# Fitting a nanobody to the helices of an Hpt domain

How does a binder cover an oily patch of helices while accommodating the charges around it? The Hpt domain-containing protein from Flammeovirga poses this problem, with phenylalanine, leucine and methionine side chains lying close to lysine, arginine and aspartate.

Target sequence: MDTLFFKTYSSIPLLKQNVWLKFKTFAREDQLKLLIETFGNDVHDLVDATRQGIAQNSKMKVKRSLHTLKGMAATVGASRLQFIAQKAESLDPQLIRKNHLIEEIEKCGNASVKEMNNS

Starting nanobody: QVQLQESGGGLVQPGGSLRLSCAASGSDDEIVLAGWYRQAPGKQREPVAISLLFYPDIYAEPVKGRFTISRDNAQNKVYLQMNSLKPEDTAVYYCWLLVEGEDEDSWGQGTQVTVSS

The predicted pose of the binder on its target:
């Protein structure tokens, strides 16, 4: 991963505000809390599935879990997480491990959930 | 750009049902979010329902339990099943959606729903 990738990644907002604002408009506070909690749990589960795929050197498992993470992130407007999941999805598991991308994905997911709770 | 065509509106008695449809064309990209808003005469446009792919759909309180949003991504269609209709549901109903890779949502022209004795 080159310097341009990480510069671009860092410039993407954690949350796409036009998407997140729609949820805040539609949802009651209890529904929004449940959505945030469910999303956080799903990110955790998909990160774990990706780690297992990397440990098994399984391109198929890694691609499947990261593709799902990308779709989930897009749905809730977690645009930075969506971006890194999409880039990692196309990589060989060895490159994901070498560049510590799963750790970065986990940090980004946690930051996205924190931003959702503070927005 | 994505073009939206709503249909299924009309006149119905209180307690009746209607099913609204929204057909999307002009893009092959996946629908990320889809929903319905409504606007009654003299009032501001208000949310009705939003469809999520991975999470439970969200409904505005006045319609919860009576309306069901659904979608058919293979046909690029979004639906709103409206049951137990009341006179206060009278409004123009607008479909909207956001496709992957776009920053702005797209809106339809609206379909009139009138609930009247």
């Amino acid at each position: 991963m080159d310097t341009l990738f990480f510069k671009t990644y860092s410039s993407i907002p954690l949350l796409k505000q036009n998407v997140w604002l729609k949820f805040k408009t539609f949802a009651r506070e209890d529904q929004l809390k449940l959505l945030i909690e469910t999303f956080g749990n799903d990110v955790h589960d998909l990160v774990d599935a990706t780690r297992q795929g990397i440990a098994q050197n399984s391109k198929m498992k890694v691609k499947r879990s990261l593709h799902t993470l990308k779709g989930m992130a897009a749905t809730v407007g977690a645009s930075r997480l969506q971006f890194i999941a999409q880039k990692a999805e196309s990589l060989d598991p060895q490159l994901i491990r070498k560049n510590h991308l799963i750790e970065e994905i986990e940090k980004c997911g946690n930051a996205s959930v924190k931003e959702m709770n503070n927005s | 750009q994505v073009q939206l065509q709503e249909s299924g509106g009309g006149l119905v008695q209180p307690g009746g049902s209607l099913r609204l449809s929204c057909a999307a064309s002009g893009s092959d990209d996946e629908i990320v979010l889809a929903g319905w808003y409504r606007q009654a005469p003299g009032k501001q446009r208000e949310p009705v329902a939003i469809s999520l792919l991975f999470y439970p759909d969200i409904y505005a309180e006045p319609v919860k339990g009576r309306f069901t949003i659904s979608r058919d991504n293979a046909q690029n269609k979004v639906y709103l099943q409206m049951n137990s209709l009341k006179p206060e549901d009278t409004a123009v109903y607008y479909c909207w959606l956001l496709v992957e890779g776009e920053d702005e949502d797209s809106w339809g022209q609206g379909t009139q729903v009138t609930v009247s004795s």

All structures and outcomes here are computational predictions, with no experimental measurements behind them. Residues are numbered sequentially along each chain, not by an antibody scheme. Each round is compared with the parent sequence, the best design up to that point.

## CDR2 and the loops beside it

Problem 1. Predict the effect of V32T, F54I and Y55G together on complex formation.

Solution. Complex formation is predicted to be disfavoured, and the parent sequence stays. In the parent, CDR1 residue V32 rests on target A74 and T75, while CDR2 residue F54 covers target G71 and M72. Binder Y55 lies among target L35, T38, F39 and V76 and hydrogen-bonds to D42. The variant cannot be placed reliably. Losing two rings plausibly costs packing, but no substitution is isolated.

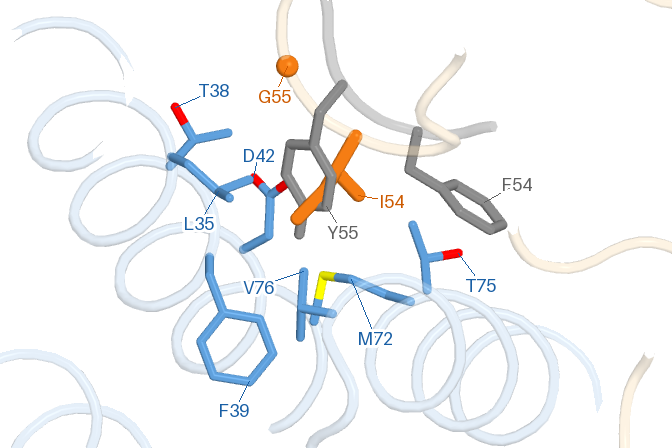
Binder Y55G and F54I near target F39, D42 and M72, with old side chains gray, new ones orange and target residues blue. Dashes in these pictures mark polar contacts in a single prediction; the discussion ignores those that don't recur across predictions.

Problem 2. Do I50Y, I58V and D105A impair binding?

Solution. Yes, predicted binding is severely impaired. Binder I50 and I58 both lean on target F26, with I58 also reaching F23 and A27, and CDR3 residue D105 forms a salt bridge with target K22. The substitutions reshape a hydrophobic contact and remove a charge pair at once. Without a dependable structure, their effects cannot be separated.

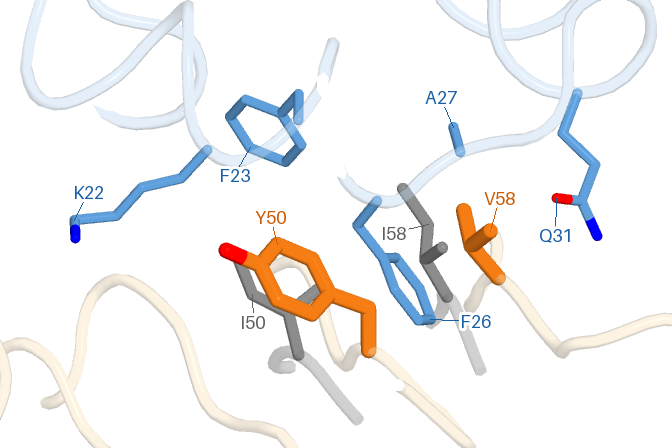
Binder I58V and I50Y beside target F23, F26 and A27.

Problem 3. Would the L33E variant be preferred over the parent sequence?

Solution. No, the parent is expected to bind far better. Its CDR1 residue L33 makes a nonpolar contact with target V19, and the variant has no convincing bound arrangement. In this sequence, the glutamate may give up that contact without recovering the cost of moving a charge out of water.

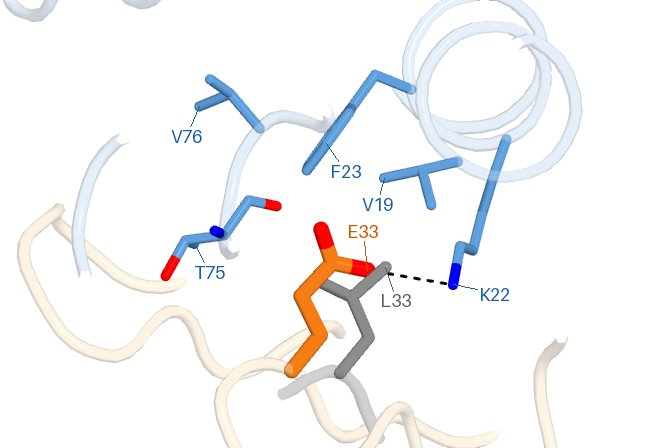
Binder L33E near target V19, K22 and F23.

Problem 4. Predict how L33E, L52P and Y55F together affect complex formation.

Solution. Complex formation is predicted to be favoured, and this becomes the parent sequence. Binder E33 trades the leucine's contact with target V19 for a salt bridge to K22. In CDR2, P52 keeps target F23 but releases T75. Binder F55, lacking the hydroxyl, loses the hydrogen bond to target D42 and the contact with L35, and settles among T38, F39, M72, T75 and V76.

Elsewhere, binder P56 reaches target L34, binder I58 reaches Q31, and binder Y59 gains a backbone hydrogen bond with R28, while binder V32 leaves A74. Since L33E alone is strongly disfavoured, context matters: the CDR2 changes may reseat the loop so that the glutamate can find its partner.

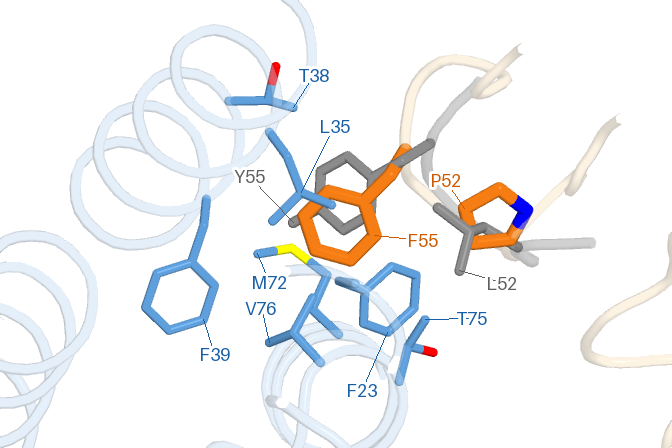
Binder Y55F and L52P among target F23, F39, M72 and T75.

## The tip of CDR2

Problem 5. Does L53V impair binding?

Solution. Yes, modelled binding weakens, so L53 stays. This leucine only grazes target T75, and the shorter valine makes no lasting contact. Binder V32 gains a backbone hydrogen bond with target T75 and binder E100 a salt bridge with K70, but the bond between binder Y59 and target R28 disappears. These mixed changes do not clearly explain the result.

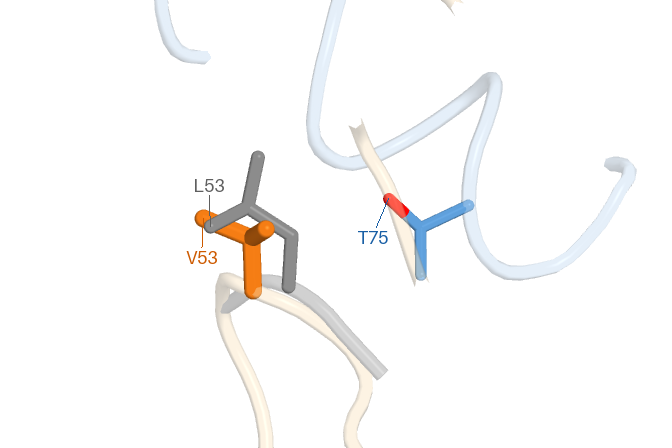
Binder L53V beside target T75.

Problem 6. Would F55W be preferred over the parent sequence for engaging the target?

Solution. No, the parent is predicted to bind much better. Binder F55 occupies the largely nonpolar pocket formed by target T38, F39, M72, T75 and V76. Tryptophan yields no trustworthy placement here, and its larger double ring may suit the pocket's shape less well.

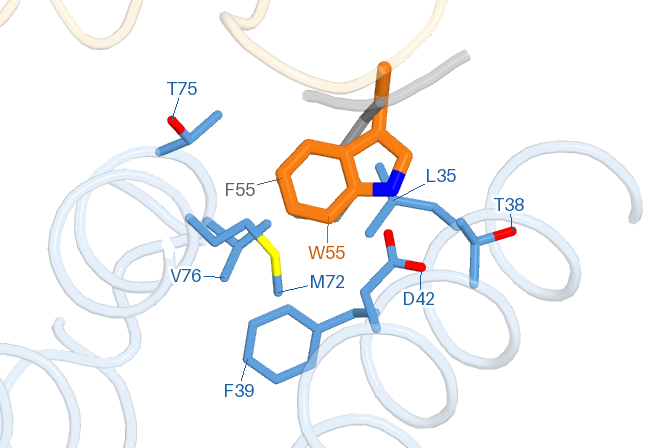
Binder F55W with target T38, F39, M72 and V76.

Problem 7. Predict the outcome of F54A, F55M and I58N for complex formation.

Solution. Complex formation is predicted to be strongly disfavoured. Alanine removes the binder ring lying on target T68, G71 and M72, and methionine replaces the pocket's rigid ring with a flexible chain. Asparagine puts a polar group where binder I58 meets target F23, F26, A27 and Q31. Any of these could contribute, and the new contacts remain uncertain.

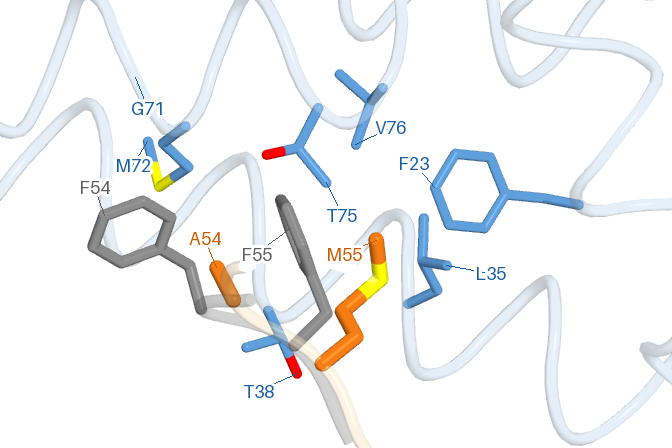
Binder F55M and F54A near target T38, G71, M72 and V76.

Problem 8. Does F54I alone impair binding?

Solution. Yes, computed binding falls sharply, and no reliable complex emerges. Binder F54 lies across target T68, G71 and M72. Because glycine has no side chain, the helix offers a flat spot there, which probably suits a phenyl ring better than branched isoleucine. Hydrophobicity alone appears insufficient.

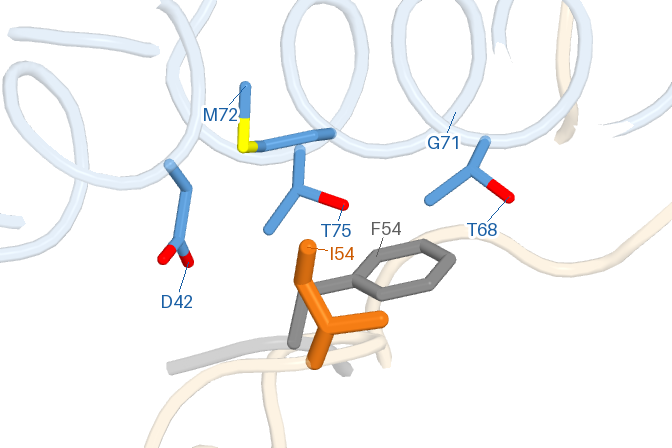
Binder F54I against target T68, G71 and M72.

Problem 9. Would a variant with P52A and F54M be preferred over the parent sequence?

Solution. No, predicted binding is far better for the parent. Binder P52 touches target F23 and restricts the loop's backbone, which alanine would loosen. Methionine, like isoleucine, offers no ring to lay over target G71. Both explanations are inferences, since the variant's position is unresolved.

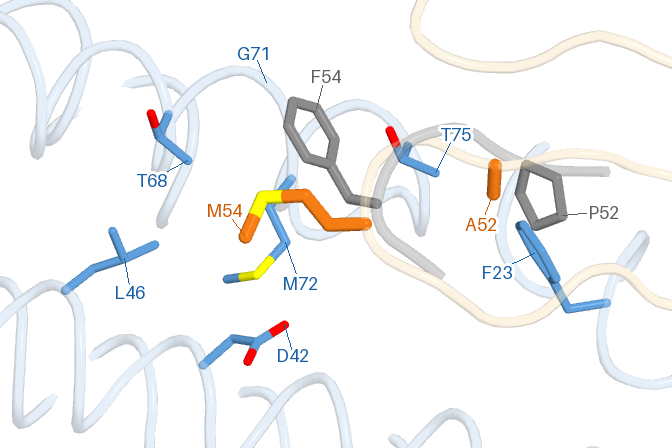
Binder F54M and P52A near target F23, T68, G71 and M72.

## CDR3 and CDR1 near target A74 and T75

Problem 10. Predict the effect of L98R on complex formation.

Solution. Complex formation is predicted to be favoured, and R98 joins the parent sequence. In CDR3, L98 has no consistent target contact. The longer arginine lies against target V19 and hydrogen-bonds to the backbone of A74 and T75. Binder E33 also gains contact with target F23, and binder L53 a backbone hydrogen bond with T75. Carbonyls near a helix end are good partners for arginine, and these gains apparently outweigh the nearby positive charge of target K22.

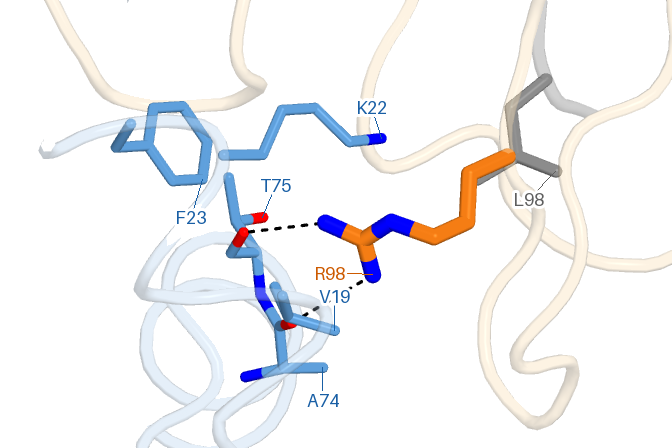
Binder L98R with target V19, K22, A74 and T75.

Problem 11. Do E33L, F55W and E100R impair binding?

Solution. Yes, binding is expected to suffer greatly. E33L removes the salt bridge to target K22, F55W enlarges the pocket ring, and E100R reverses a CDR3 charge that only brushes target K70 and A74. No clear binding geometry emerges. Given round 6, tryptophan alone might account for the loss.

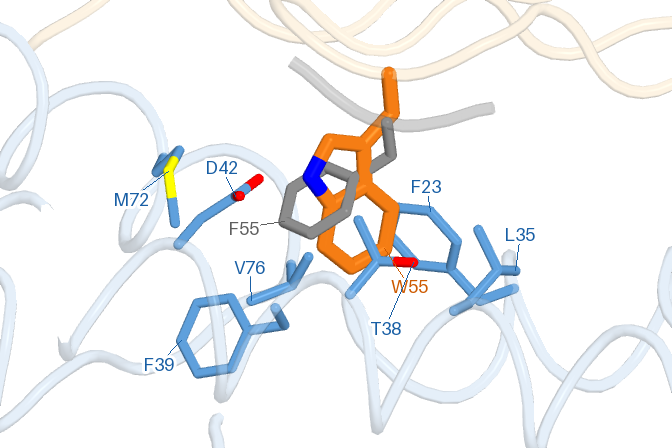
Binder F55W near target L35, F39, D42 and M72.

Problem 12. Would V32Y with I50V be preferred over the parent sequence?

Solution. Yes, it is predicted to bind better, and both substitutions carry forward. Binder V32 touches only target T75, whereas Y32 spreads over G71, A74 and T75. In CDR2, the smaller V50 preserves the isoleucine's contact with target F26. Broader coverage by tyrosine is a plausible explanation, though neither substitution is tested alone.

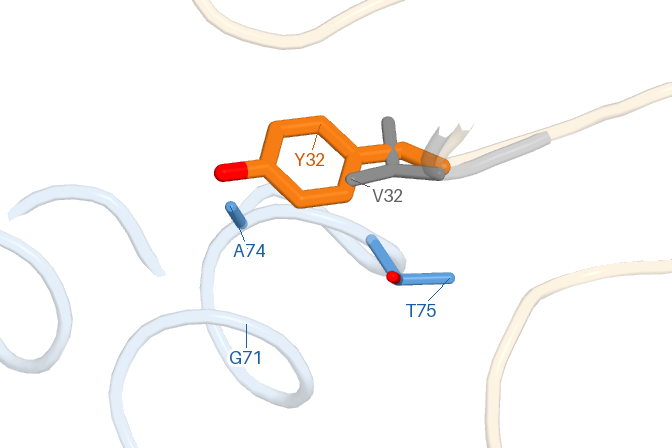
Binder V32Y beside target G71, A74 and T75.

## The pocket around target F39

Problem 13. Predict how E33L, P52T and F55D affect complex formation.

Solution. Complex formation is predicted to be heavily disfavoured. The binder gives up the glutamate paired with target K22 and the proline resting on F23, and offers aspartate to a mostly oily pocket. Burying that charge would probably be costly, although there is no credible structure to confirm it.

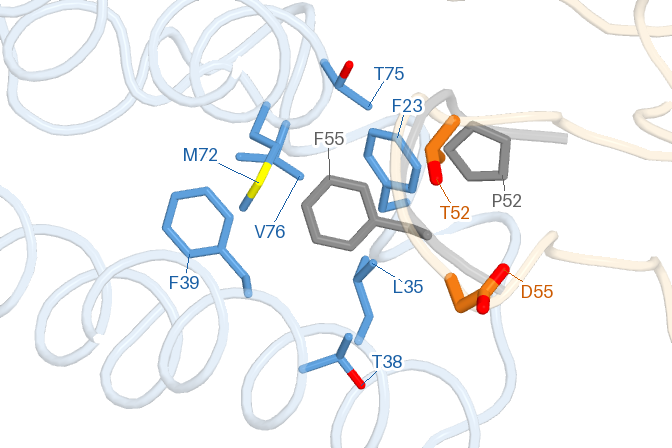
Binder F55D and P52T near target F23, F39, M72 and V76.

Problem 14. Does F55W impair binding now that the parent sequence carries Y32, V50 and R98?

Solution. Yes, predicted binding is greatly impaired. This time tryptophan can be placed, and it touches the same target residues as phenylalanine. Binder Y37 and W96 gain contact with target F26, and binder D103 a backbone hydrogen bond with N18. However, binder Y32, P56 and Y59 lose their respective links to target G71, L34 and R28. The larger ring seems to fit only by shifting the surrounding interface.

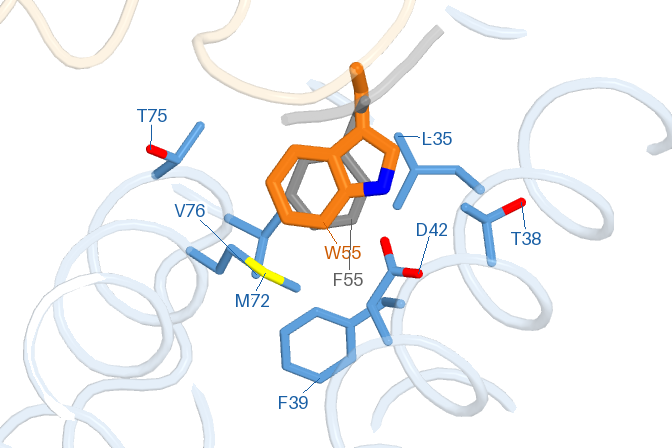
Binder F55W among target T38, F39, M72, T75 and V76.

Problem 15. Would F55L with Y59L be preferred over the parent sequence?

Solution. No, the parent binds far better in the predictions. Binder L55 picks up target L35 but no longer reaches T75 or V76. Binder L59 keeps the backbone hydrogen bond with target R28 and adds one with Q31. Binder Y32 gains one with target T75, while binder A60 leaves F26. Incomplete filling of the pocket may outweigh the extra bonds, but Y59L could also contribute.

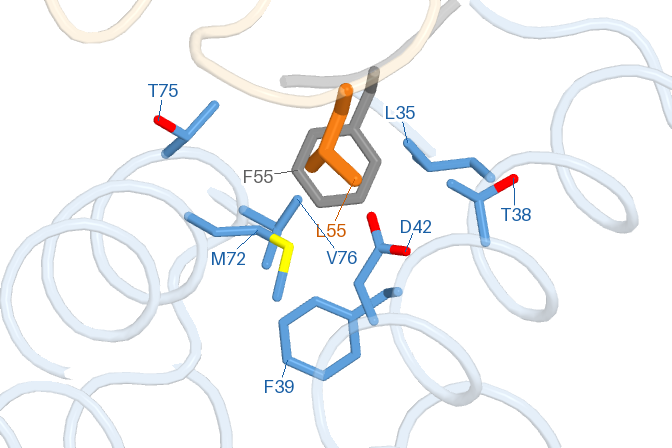
Binder F55L with target L35, F39, T75 and V76.

Problem 16. Predict the outcome of E33L, F55W and R98L for complex formation.

Solution. Complex formation is predicted to be strongly disfavoured. Binder L33 contacts target F23 and T75, W55 adds target L35, and L98 retains target V19. Yet the salt bridge from position 33 and the arginine's hydrogen bonds are gone. Binder P56, I58 and Y59 also lose their respective links to target L34, F23 and R28. Extra nonpolar contact apparently fails to compensate, though F55W obscures the cost of the two reversions.

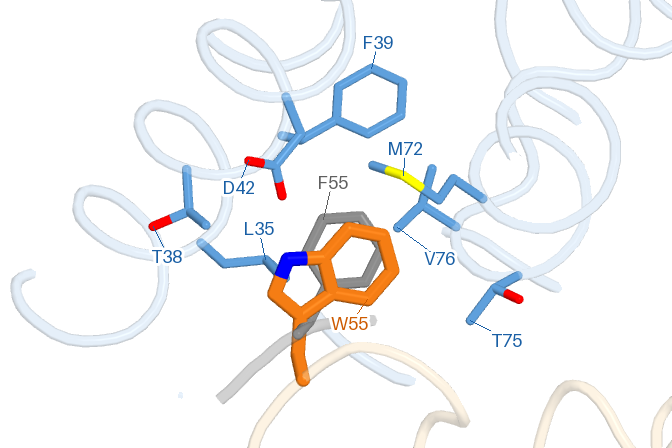
Binder F55W beside target L35, T38, F39 and M72.

Problem 17. Do L53W, F54W and F55Y impair binding?

Solution. Yes, modelled binding is weaker, and the parent sequence stays. Binder W53 now covers target T68, G71 and M72, the patch previously under F54. Binder W54 leaves target G71 and hydrogen-bonds to D42, while Y55 keeps the pocket contacts and bonds to the backbone of target M72. These contacts look reasonable and do not explain the loss, although crowding among the rings is possible.

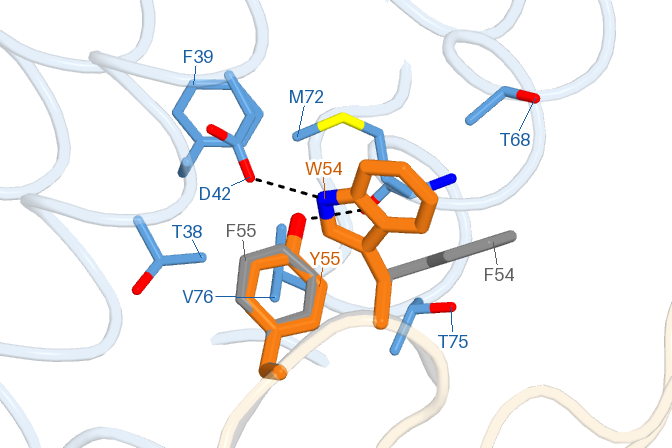
Binder F55Y and F54W near target F39, D42, T68 and M72.

## The whole interface

The best design comes from round 12. It carries V32Y, L33E, I50V, L52P, Y55F and L98R, and is predicted to bind far better than the starting nanobody, with a confidently modelled interface.

Final sequence: QVQLQESGGGLVQPGGSLRLSCAASGSDDEIYEAGWYRQAPGKQREPVAVSPLFFPDIYAEPVKGRFTISRDNAQNKVYLQMNSLKPEDTAVYYCWLRVEGEDEDSWGQGTQVTVSS

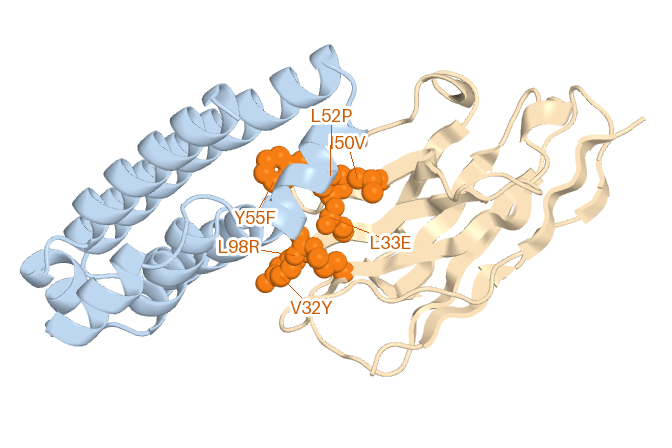
The final complex, with the target pale blue, the binder pale orange and side chains that differ from the start as orange spheres.

What does this target want from a binder? The predictions favour two phenylalanines in CDR2: F54 over target G71, and F55 in the pocket around target F39, M72 and V76. Beside them, compact nonpolar binder residues P47, V50, P52 and I58 cover the patch formed by target F23 and F26.

Around this core, they favour arginine at binder position 98, reaching the backbone of target A74 and T75, and tyrosine at 32, tested only alongside V50. Acidic binder residues meet the target's basic rim: E33 and D105 pair with K22, E61 with R28, and D103 with K16. E33 is favoured only in the company of P52 and F55.

The predictions argue against isoleucine at binder position 54, tryptophan at 55 and shortening L53 to valine. Every combination tried that removes a ring from 54 or 55 is also disfavoured. Above all, they favour preserving the fit of those two rings, even over variants that offer additional contacts.